The target was a bacterial protein containing a DUF4382 domain. Its binding site combined several strands and loops toward the C-terminus with a helical stretch near the N-terminus.

Target sequence: MTTLFTRTLRAATLGLLLSGPMATFAADGALEIETKVPASLSGKLSYASMKYWVEVPGQGNVEIWTDDEAYAALIDLVGTQVSLEGAMVTFTDGSVYFQPKLAKPSTGFTVRKNDEVNFDVLLNGEPLTHHDSYAGVDVAHQFAIQGGQVALIELFSGGVGCPVLYQLVVARQDSPTMISTEFGTCSDQGKLSPEPNGFTLNLPGNPSERWAWDASSLTLHKQS

Starting minibinder, 63 residues: LSNEERLEALLDRLERKVEEKGRVVFFTPEGYANIKVDGKYKEFRVSPEEKHLREIEKYTNSL

The two are predicted to dock like this:
């Protein structure tokens, strides 16, 4: 069990993945939707050439298509990083757009599930790290620090040998993002005590472990 | 072992030794490992180059 869960920790890779397809075919008439596939996009929202765009790193600019009420929600978001849930829409003339369900900026740490085993950990819609060896990834707790934010990530293997591990992500404005090695006792019976400025995590095991964030030293400590 | 396999083994050993001291290794997207043990900060380039492997090994042996 020595190295199975560590490869993503040593080479953080950022990426954007699309969900599986859901095809929709419209009847005759004017320009109509040919396909509509659930998707998420993250990037800078921009306005250029009288259109709204998501500037997706490594993919280029994706035009937004939505109704007039939803465009009004986008006006205040122009120039910001956004993380949008919605669909990729292909029309009968072959044009492709992104139709958002809700156009608002992401805040804090979130997890985007790209498929059964691929997850991105995002901060304010920006991908920070990627997991491809787990069946589940979740933000168990997050809190502010001076000049940054910290997330405690819970990693679910889906197996019985090591059901749960944890990871800490520390993002600060003036330093590189720091991503811990995975830690814990492999127990799924951990007890998290969340705090505004940290946490204590008690993990059953042989031996049991207790982990805590120390706000004064800005570090993760195994206390036992 | 290839240098990539040696790196993996050295990082696994480093992680275990650091955890025995009640700490954890952090990685950055730029490819560095950051450790603070006994109040001493260390940073290593995470690289299969022989120079970097030896630096990691020397530090790990000192713990």
């Amino acid at each position: 069990m020595t190295t199975l869960f560590t490869r993503t920790l040593r080479a953080a890779t950022l990426g954007l993945l699309l969900s599986g397809p859901m095809a929709t075919f419209a009847a005759d008439g004017a320009l109509e939707i040919e396909t509509k596939v659930p998707a998420s996009l993250s990037g800078k929202l921009s306005y250029a050439s009288m259109k709204y765009w998501v500037e997706v790193p490594g993919q280029g600019n994706v035009e937004i298509w939505t109704d007039d009420e939803a465009y009004a929600a986008l006006i205040d978001l122009v120039g910001t990083q956004v993380s949008l849930e919605g669909a990729m829409v292909t029309f009968t003339d072959g044009s492709v757009y992104f139709q958002p369900k809700l156009a608002k900026p992401s805040t804090g740490f979130t997890v985007r599930k790209n498929d059964e085993v691929n997850f991105d950990v995002l901060l304010n819609g920006e991908p920070l790290t990627h997991h491809d060896s787990y069946a589940g990834v979740d933000v168990a707790h997050q809190f502010a620090i001076q000049g940054g934010q910290v997330a405690l990530i819970e990693l679910f293997s889906g197996g019985v040998g090591c059901p749960v591990l944890y990871q800490l992500v520390v993002a600060r404005q003036d330093s590189p993002t720091m991503i811990s090695t995975e830690f814990g006792t492999c127990s799924d019976q951990g007890k998290l005590s969340p705090e505004p400025n940290g946490f204590t995590l008690n993990l059953p095991g042989n031996p049991s472990e207790r982990w805590a964030w120390d706000a004064s030293s800005l570090t993760l400590h195994k206390q036992s | 072992l290839s240098n990539e396999e040696r790196l993996e083994a050295l990082l696994d050993r480093l992680e275990r030794k650091v955890e025995e001291k009640g700490r954890v290794v952090f990685f950055t997207p730029e490819g560095y490992a950051n450790i603070k043990v006994d109040g001493k900060y260390k940073e290593f380039r995470v690289s299969p180059e022989e120079k970097h492997l030896r630096e990691i090994e020397k530090y790990t042996n000192s713990l």

All structures and changes in binding described here were computed, and none was measured. In the starting model, binder residues 22 to 27 ran along the target, making backbone hydrogen bonds to its K222, T181 and I179. This design served as the first lead.

According to the structural model, L11E left binding about the same. In the binder's first helix, L11 only grazed target R10, and glutamate found no steady partner, so there seemed little to lose. The lead was unchanged.

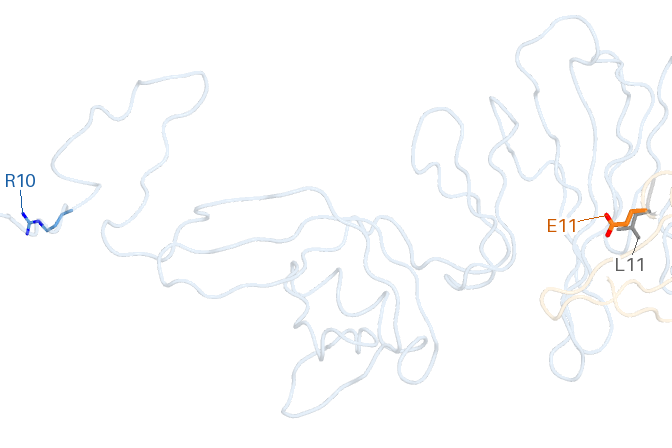
L11E near target R10, with the old side chain in gray, the new one in orange and target residues in blue. Each close-up shows one of several predicted models, with close polar atoms joined by dashes; a bond that most other predictions lack is treated as absent in the text.

The G22L variant was predicted to be a far worse binder than the current lead and was dropped. Loop residue G22 had made a backbone hydrogen bond with target K222. The variant could not be placed reliably on the target, so its contacts offered no explanation.

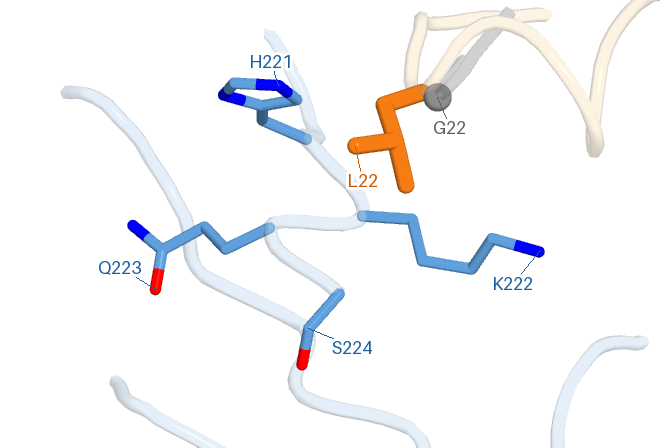
G22L laid onto the earlier pose, beside target H221, K222, Q223 and S224.

With E15L, engagement with the target was expected to be preserved. This first-helix position gave up a salt bridge to target R10 but still lay against T181. The pose shifted, and new contacts from binder V24 to target F183 and W211 may have offset the lost bridge and reduced packing at binder E19. The replacement was not kept.

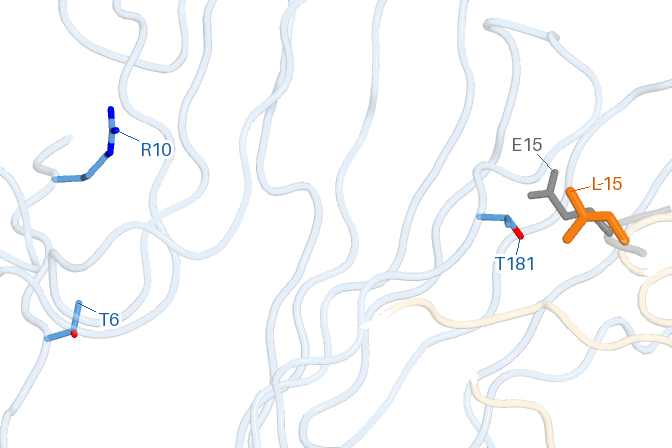
E15L with target T6, R10 and T181.

For F27T, the prediction was weaker binding, and the lead stood. In the binder's first strand, F27 had rested against target R10 and T181. Threonine kept the backbone pairing with target I179 and added a hydrogen bond there, which apparently did not repay the loss of the ring's packing.

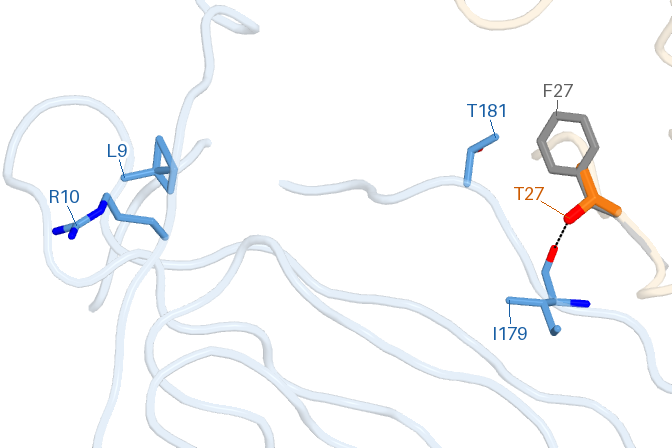
F27T with target L9, R10, I179 and T181.

When F27Y was assessed, it outperformed the current lead in predicted binding and was carried forward. Tyrosine retained the backbone bond to target I179 and the packing against T181, though not against R10. Together with the threonine result, this suggested that an aromatic ring suited the position, but the contacts did not show why the hydroxyl helped.

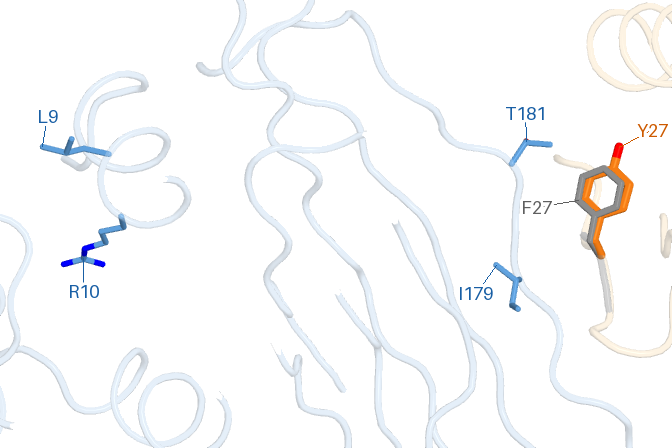
F27Y with target L9, R10, I179 and T181.

Under R23L, modelled affinity hardly moved, and the lead was retained. Arginine in this binder loop had both hydrogen-bonded to target H221 and leaned against it. Leucine kept only the packing, in a shifted pose, which suggested that the hydrogen bond was dispensable.

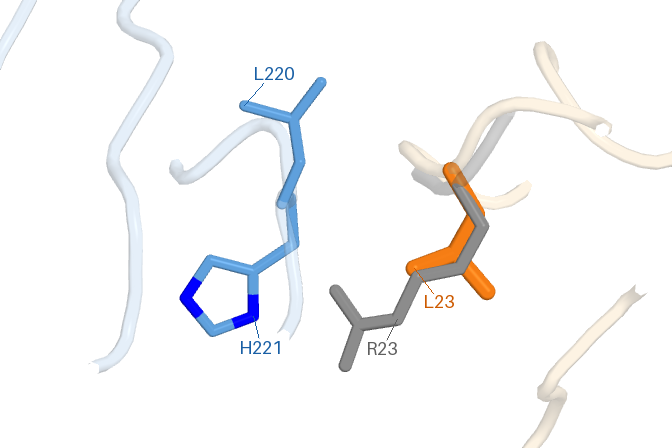
R23L near target L220 and H221, with the old binder laid onto the new pose.

In the model, E15Q+R23I decreased binding sharply, and neither replacement was kept. Q15 stayed against target T181 and added hydrogen bonds to it and to the E182 backbone. I23 lost arginine's hold on target H221, barely reaching it, and binder E19 lost its salt bridge to target K222. Since leucine had been tolerated at both positions, isoleucine's branching near the backbone may have fitted poorly, though neither replacement was tested alone.

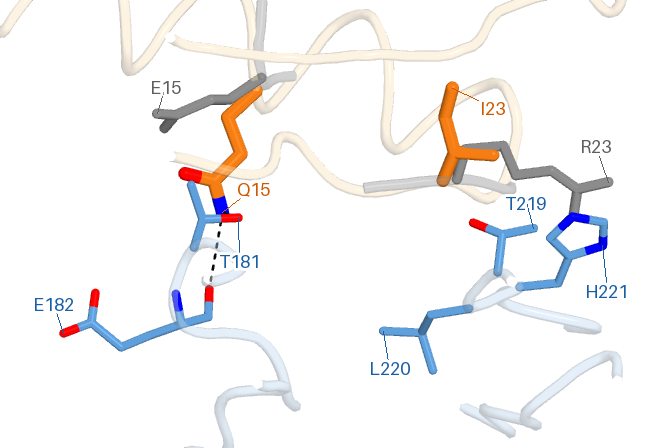
E15Q+R23I with target T181, E182, T219, L220 and H221.

The R23H+Y27L variant was computed to be a worse binder than the current lead and was set aside. Histidine lay against target H221 without the hydrogen bond, while L27 kept its backbone pairing with target I179 but no longer met T181. This echoed the loss of the ring in F27T, although histidine could also have contributed.

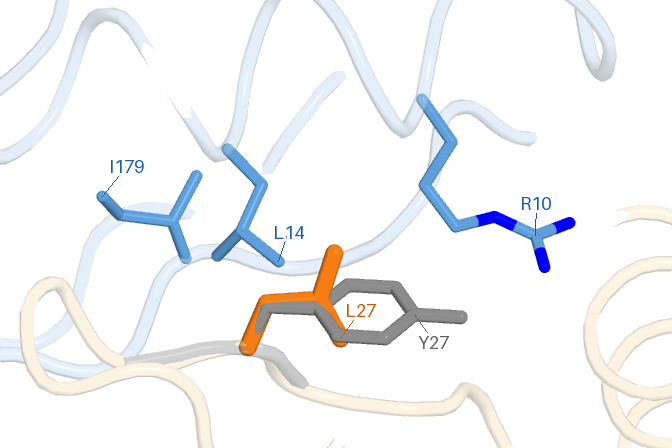
Y27L near target R10, L14 and I179, with the old binder laid onto the new pose.

Once the binder took on F26T, its predicted engagement was severely impaired, so phenylalanine stayed. From the first strand, F26 had nestled into a largely hydrophobic patch formed by target L168, M178, I179 and S180. The variant had no dependable bound arrangement, plausibly because a small, polar side chain could not cover that surface.

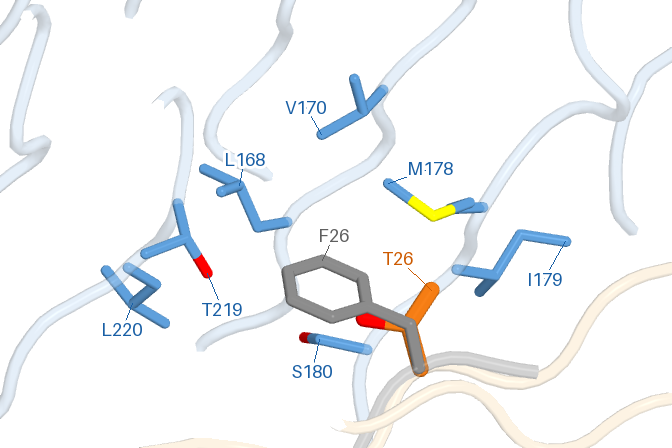
F26T laid onto the earlier pose, among target residues including L168, M178, I179 and S180.

The G22W variant came out binding worse in the model and was not adopted. Tryptophan preserved the backbone bond to target K222 and added packing against K222, Q223 and S224, so the contacts did not explain the decline. As leucine had also fared badly, the loop may have needed a backbone shape that glycine adopts most easily.

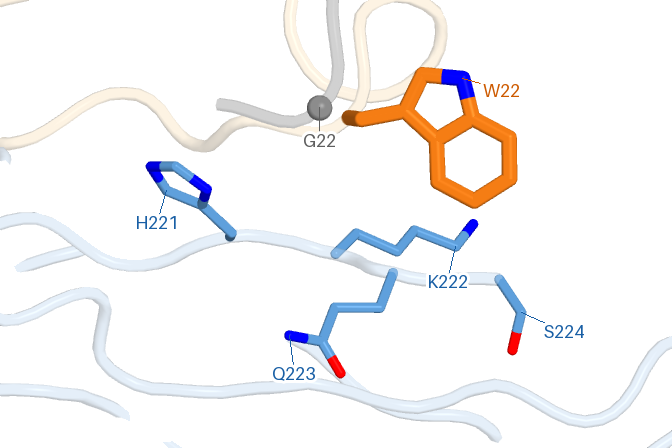
G22W with target H221, K222, Q223 and S224.

On assessment, R23Y surpassed the current lead in predicted binding and was kept alongside F27Y. Tyrosine gave up arginine's hydrogen bond but lay across target T219 as well as H221, perhaps because a flat ring covered this strand better. Binder V24 also reached target F183, while binder E19 lost both its salt bridge to target K222 and its proximity to the like-charged E209. Those side effects had accompanied R23L too, pointing to the ring as the likelier cause.

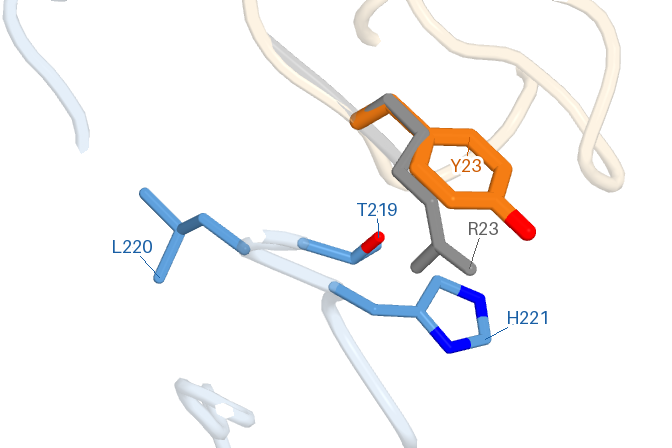
R23Y near target T219, L220 and H221, with the old binder laid onto the new pose.

Under D12E, computed affinity stayed about level, and the lead did not change. Neither acidic side chain held a steady target contact from this first-helix position, consistent with the extra length making little difference.

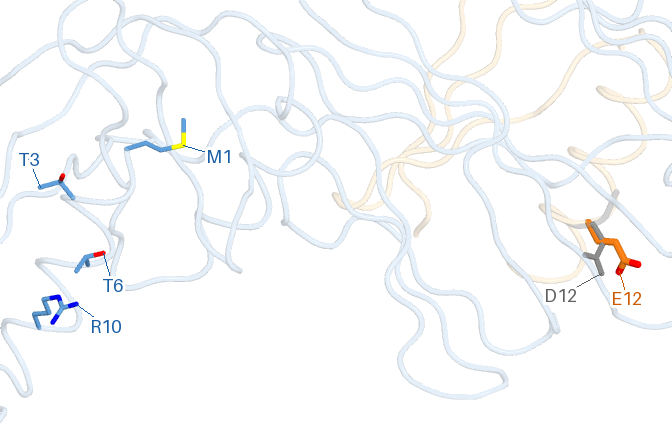
D12E with target M1, T3, T6 and R10.

The structural model indicated that L11Q+V25E greatly decreased binding, and the pair was dropped. Position 11 had no stable contact before or after. In the loop, E25 kept the backbone pairing with target T181 but lost a further hydrogen bond to it, and binder Y23 came away from target T219. The earlier tolerance of L11E made a charge beside the paired backbones the likelier problem, but V25E was not tested alone.

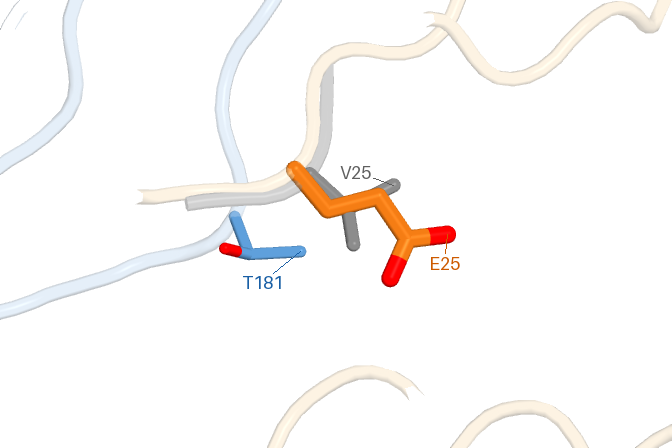
V25E beside target T181.

The E19M+N34I variant was predicted to be a better binder than the current lead, and both replacements were carried forward. In the first helix, E19 had only brushed target E182 and K222, whereas methionine settled against F183 and W211, aromatic residues well suited to a flexible, nonpolar partner. In the second strand, isoleucine contacted target M178 as asparagine had, but with a more hydrophobic surface. Either or both could have supplied the gain.

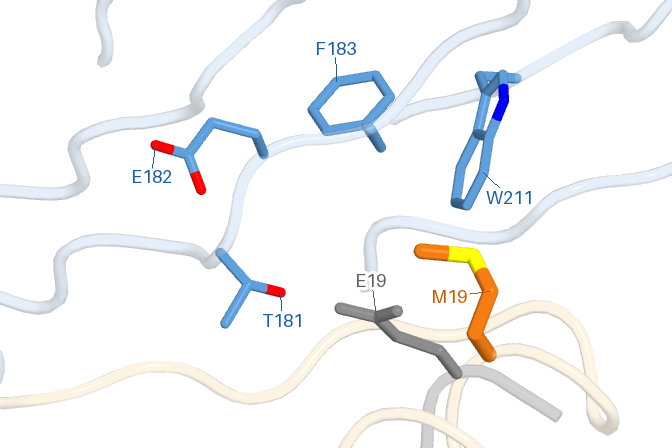
E19M with target T181, E182, F183 and W211.

With P29F in the binder, engagement was expected to remain much the same. In the loop after the first strand, proline had touched target A11 and T177. Phenylalanine kept T177 and exchanged A11 for target L128 and I179, apparently an even trade, and proline was retained.

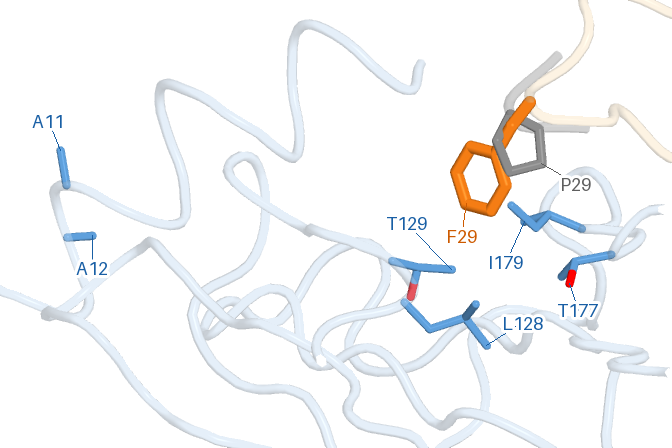
P29F among target residues including A11, L128, T177 and I179.

For K36V, the upshot was similar predicted binding, so the lead stood. Lysine in the second strand had hydrogen-bonded to the backbone of target S217, while valine only skimmed S217, L218 and T219. That bond probably contributed little, or was offset by a new one from the binder's V25 backbone to target T181.

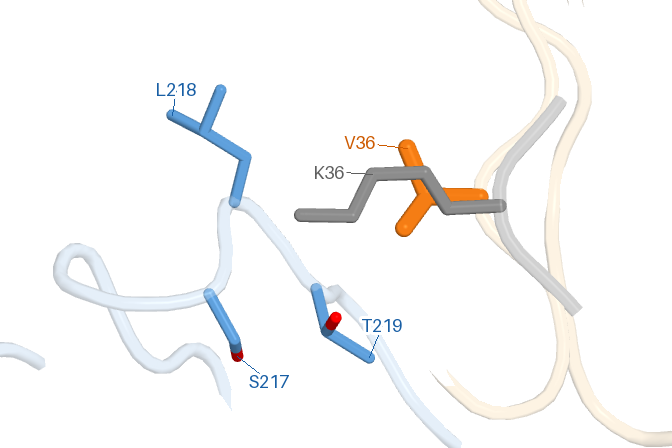
K36V with target S217, L218 and T219.

When assessed, L11D+Y23L underperformed the current lead in modelled binding and was not kept. Aspartate lost the packing that L11 made against target R7 in this lead. L23 still touched target H221 but lacked the T219 contact and the H221 hydrogen bond that tyrosine now made, and binder M19 left target F183. The result fitted a preference for tyrosine at position 23, although the two effects were not separated.

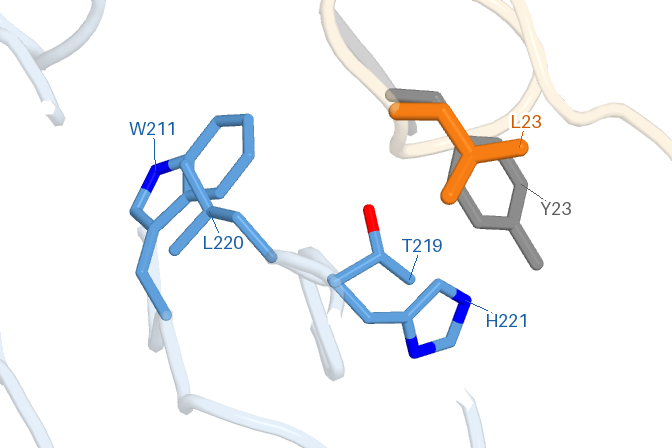
Y23L with target W211, T219, L220 and H221.

The best design overall carried E19M+R23Y+F27Y+N34I. It was predicted to bind far better than the starting design, with a confidently modelled interface.

Final sequence: LSNEERLEALLDRLERKVMEKGYVVFYTPEGYAIIKVDGKYKEFRVSPEEKHLREIEKYTNSL

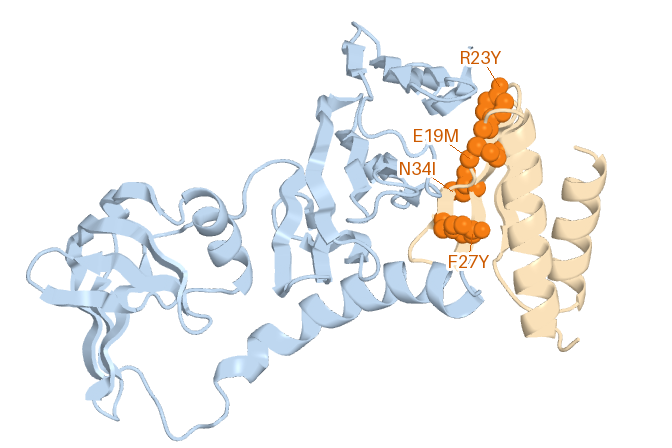
The final complex, with the target in pale blue, the binder in pale orange and the side chains of E19M+R23Y+F27Y+N34I as orange spheres.

Overall, the predictions favored a binder whose backbone at positions 22, 25 and 27 paired with target K222, T181 and I179, with aromatic and nonpolar side chains around those bonds. They preferred glycine at 22, tyrosine at 23 over target T219 and H221, phenylalanine at 26 in the patch around target L168 and M178, and tyrosine at 27 against target T181. Binder M19 and V24 covered target F183 and W211, and binder I34 met target M178, though M19 and I34 were supported only as a pair.

Binder positions 11, 12, 15, 29 and 36 tolerated the single replacements tried, without predicted gain. The models argued against bulk at 22 and against losing the rings at 26 or 27. Less certainly, because the evidence came from paired replacements, they also argued against isoleucine at 23 and a negative charge in place of valine at 25.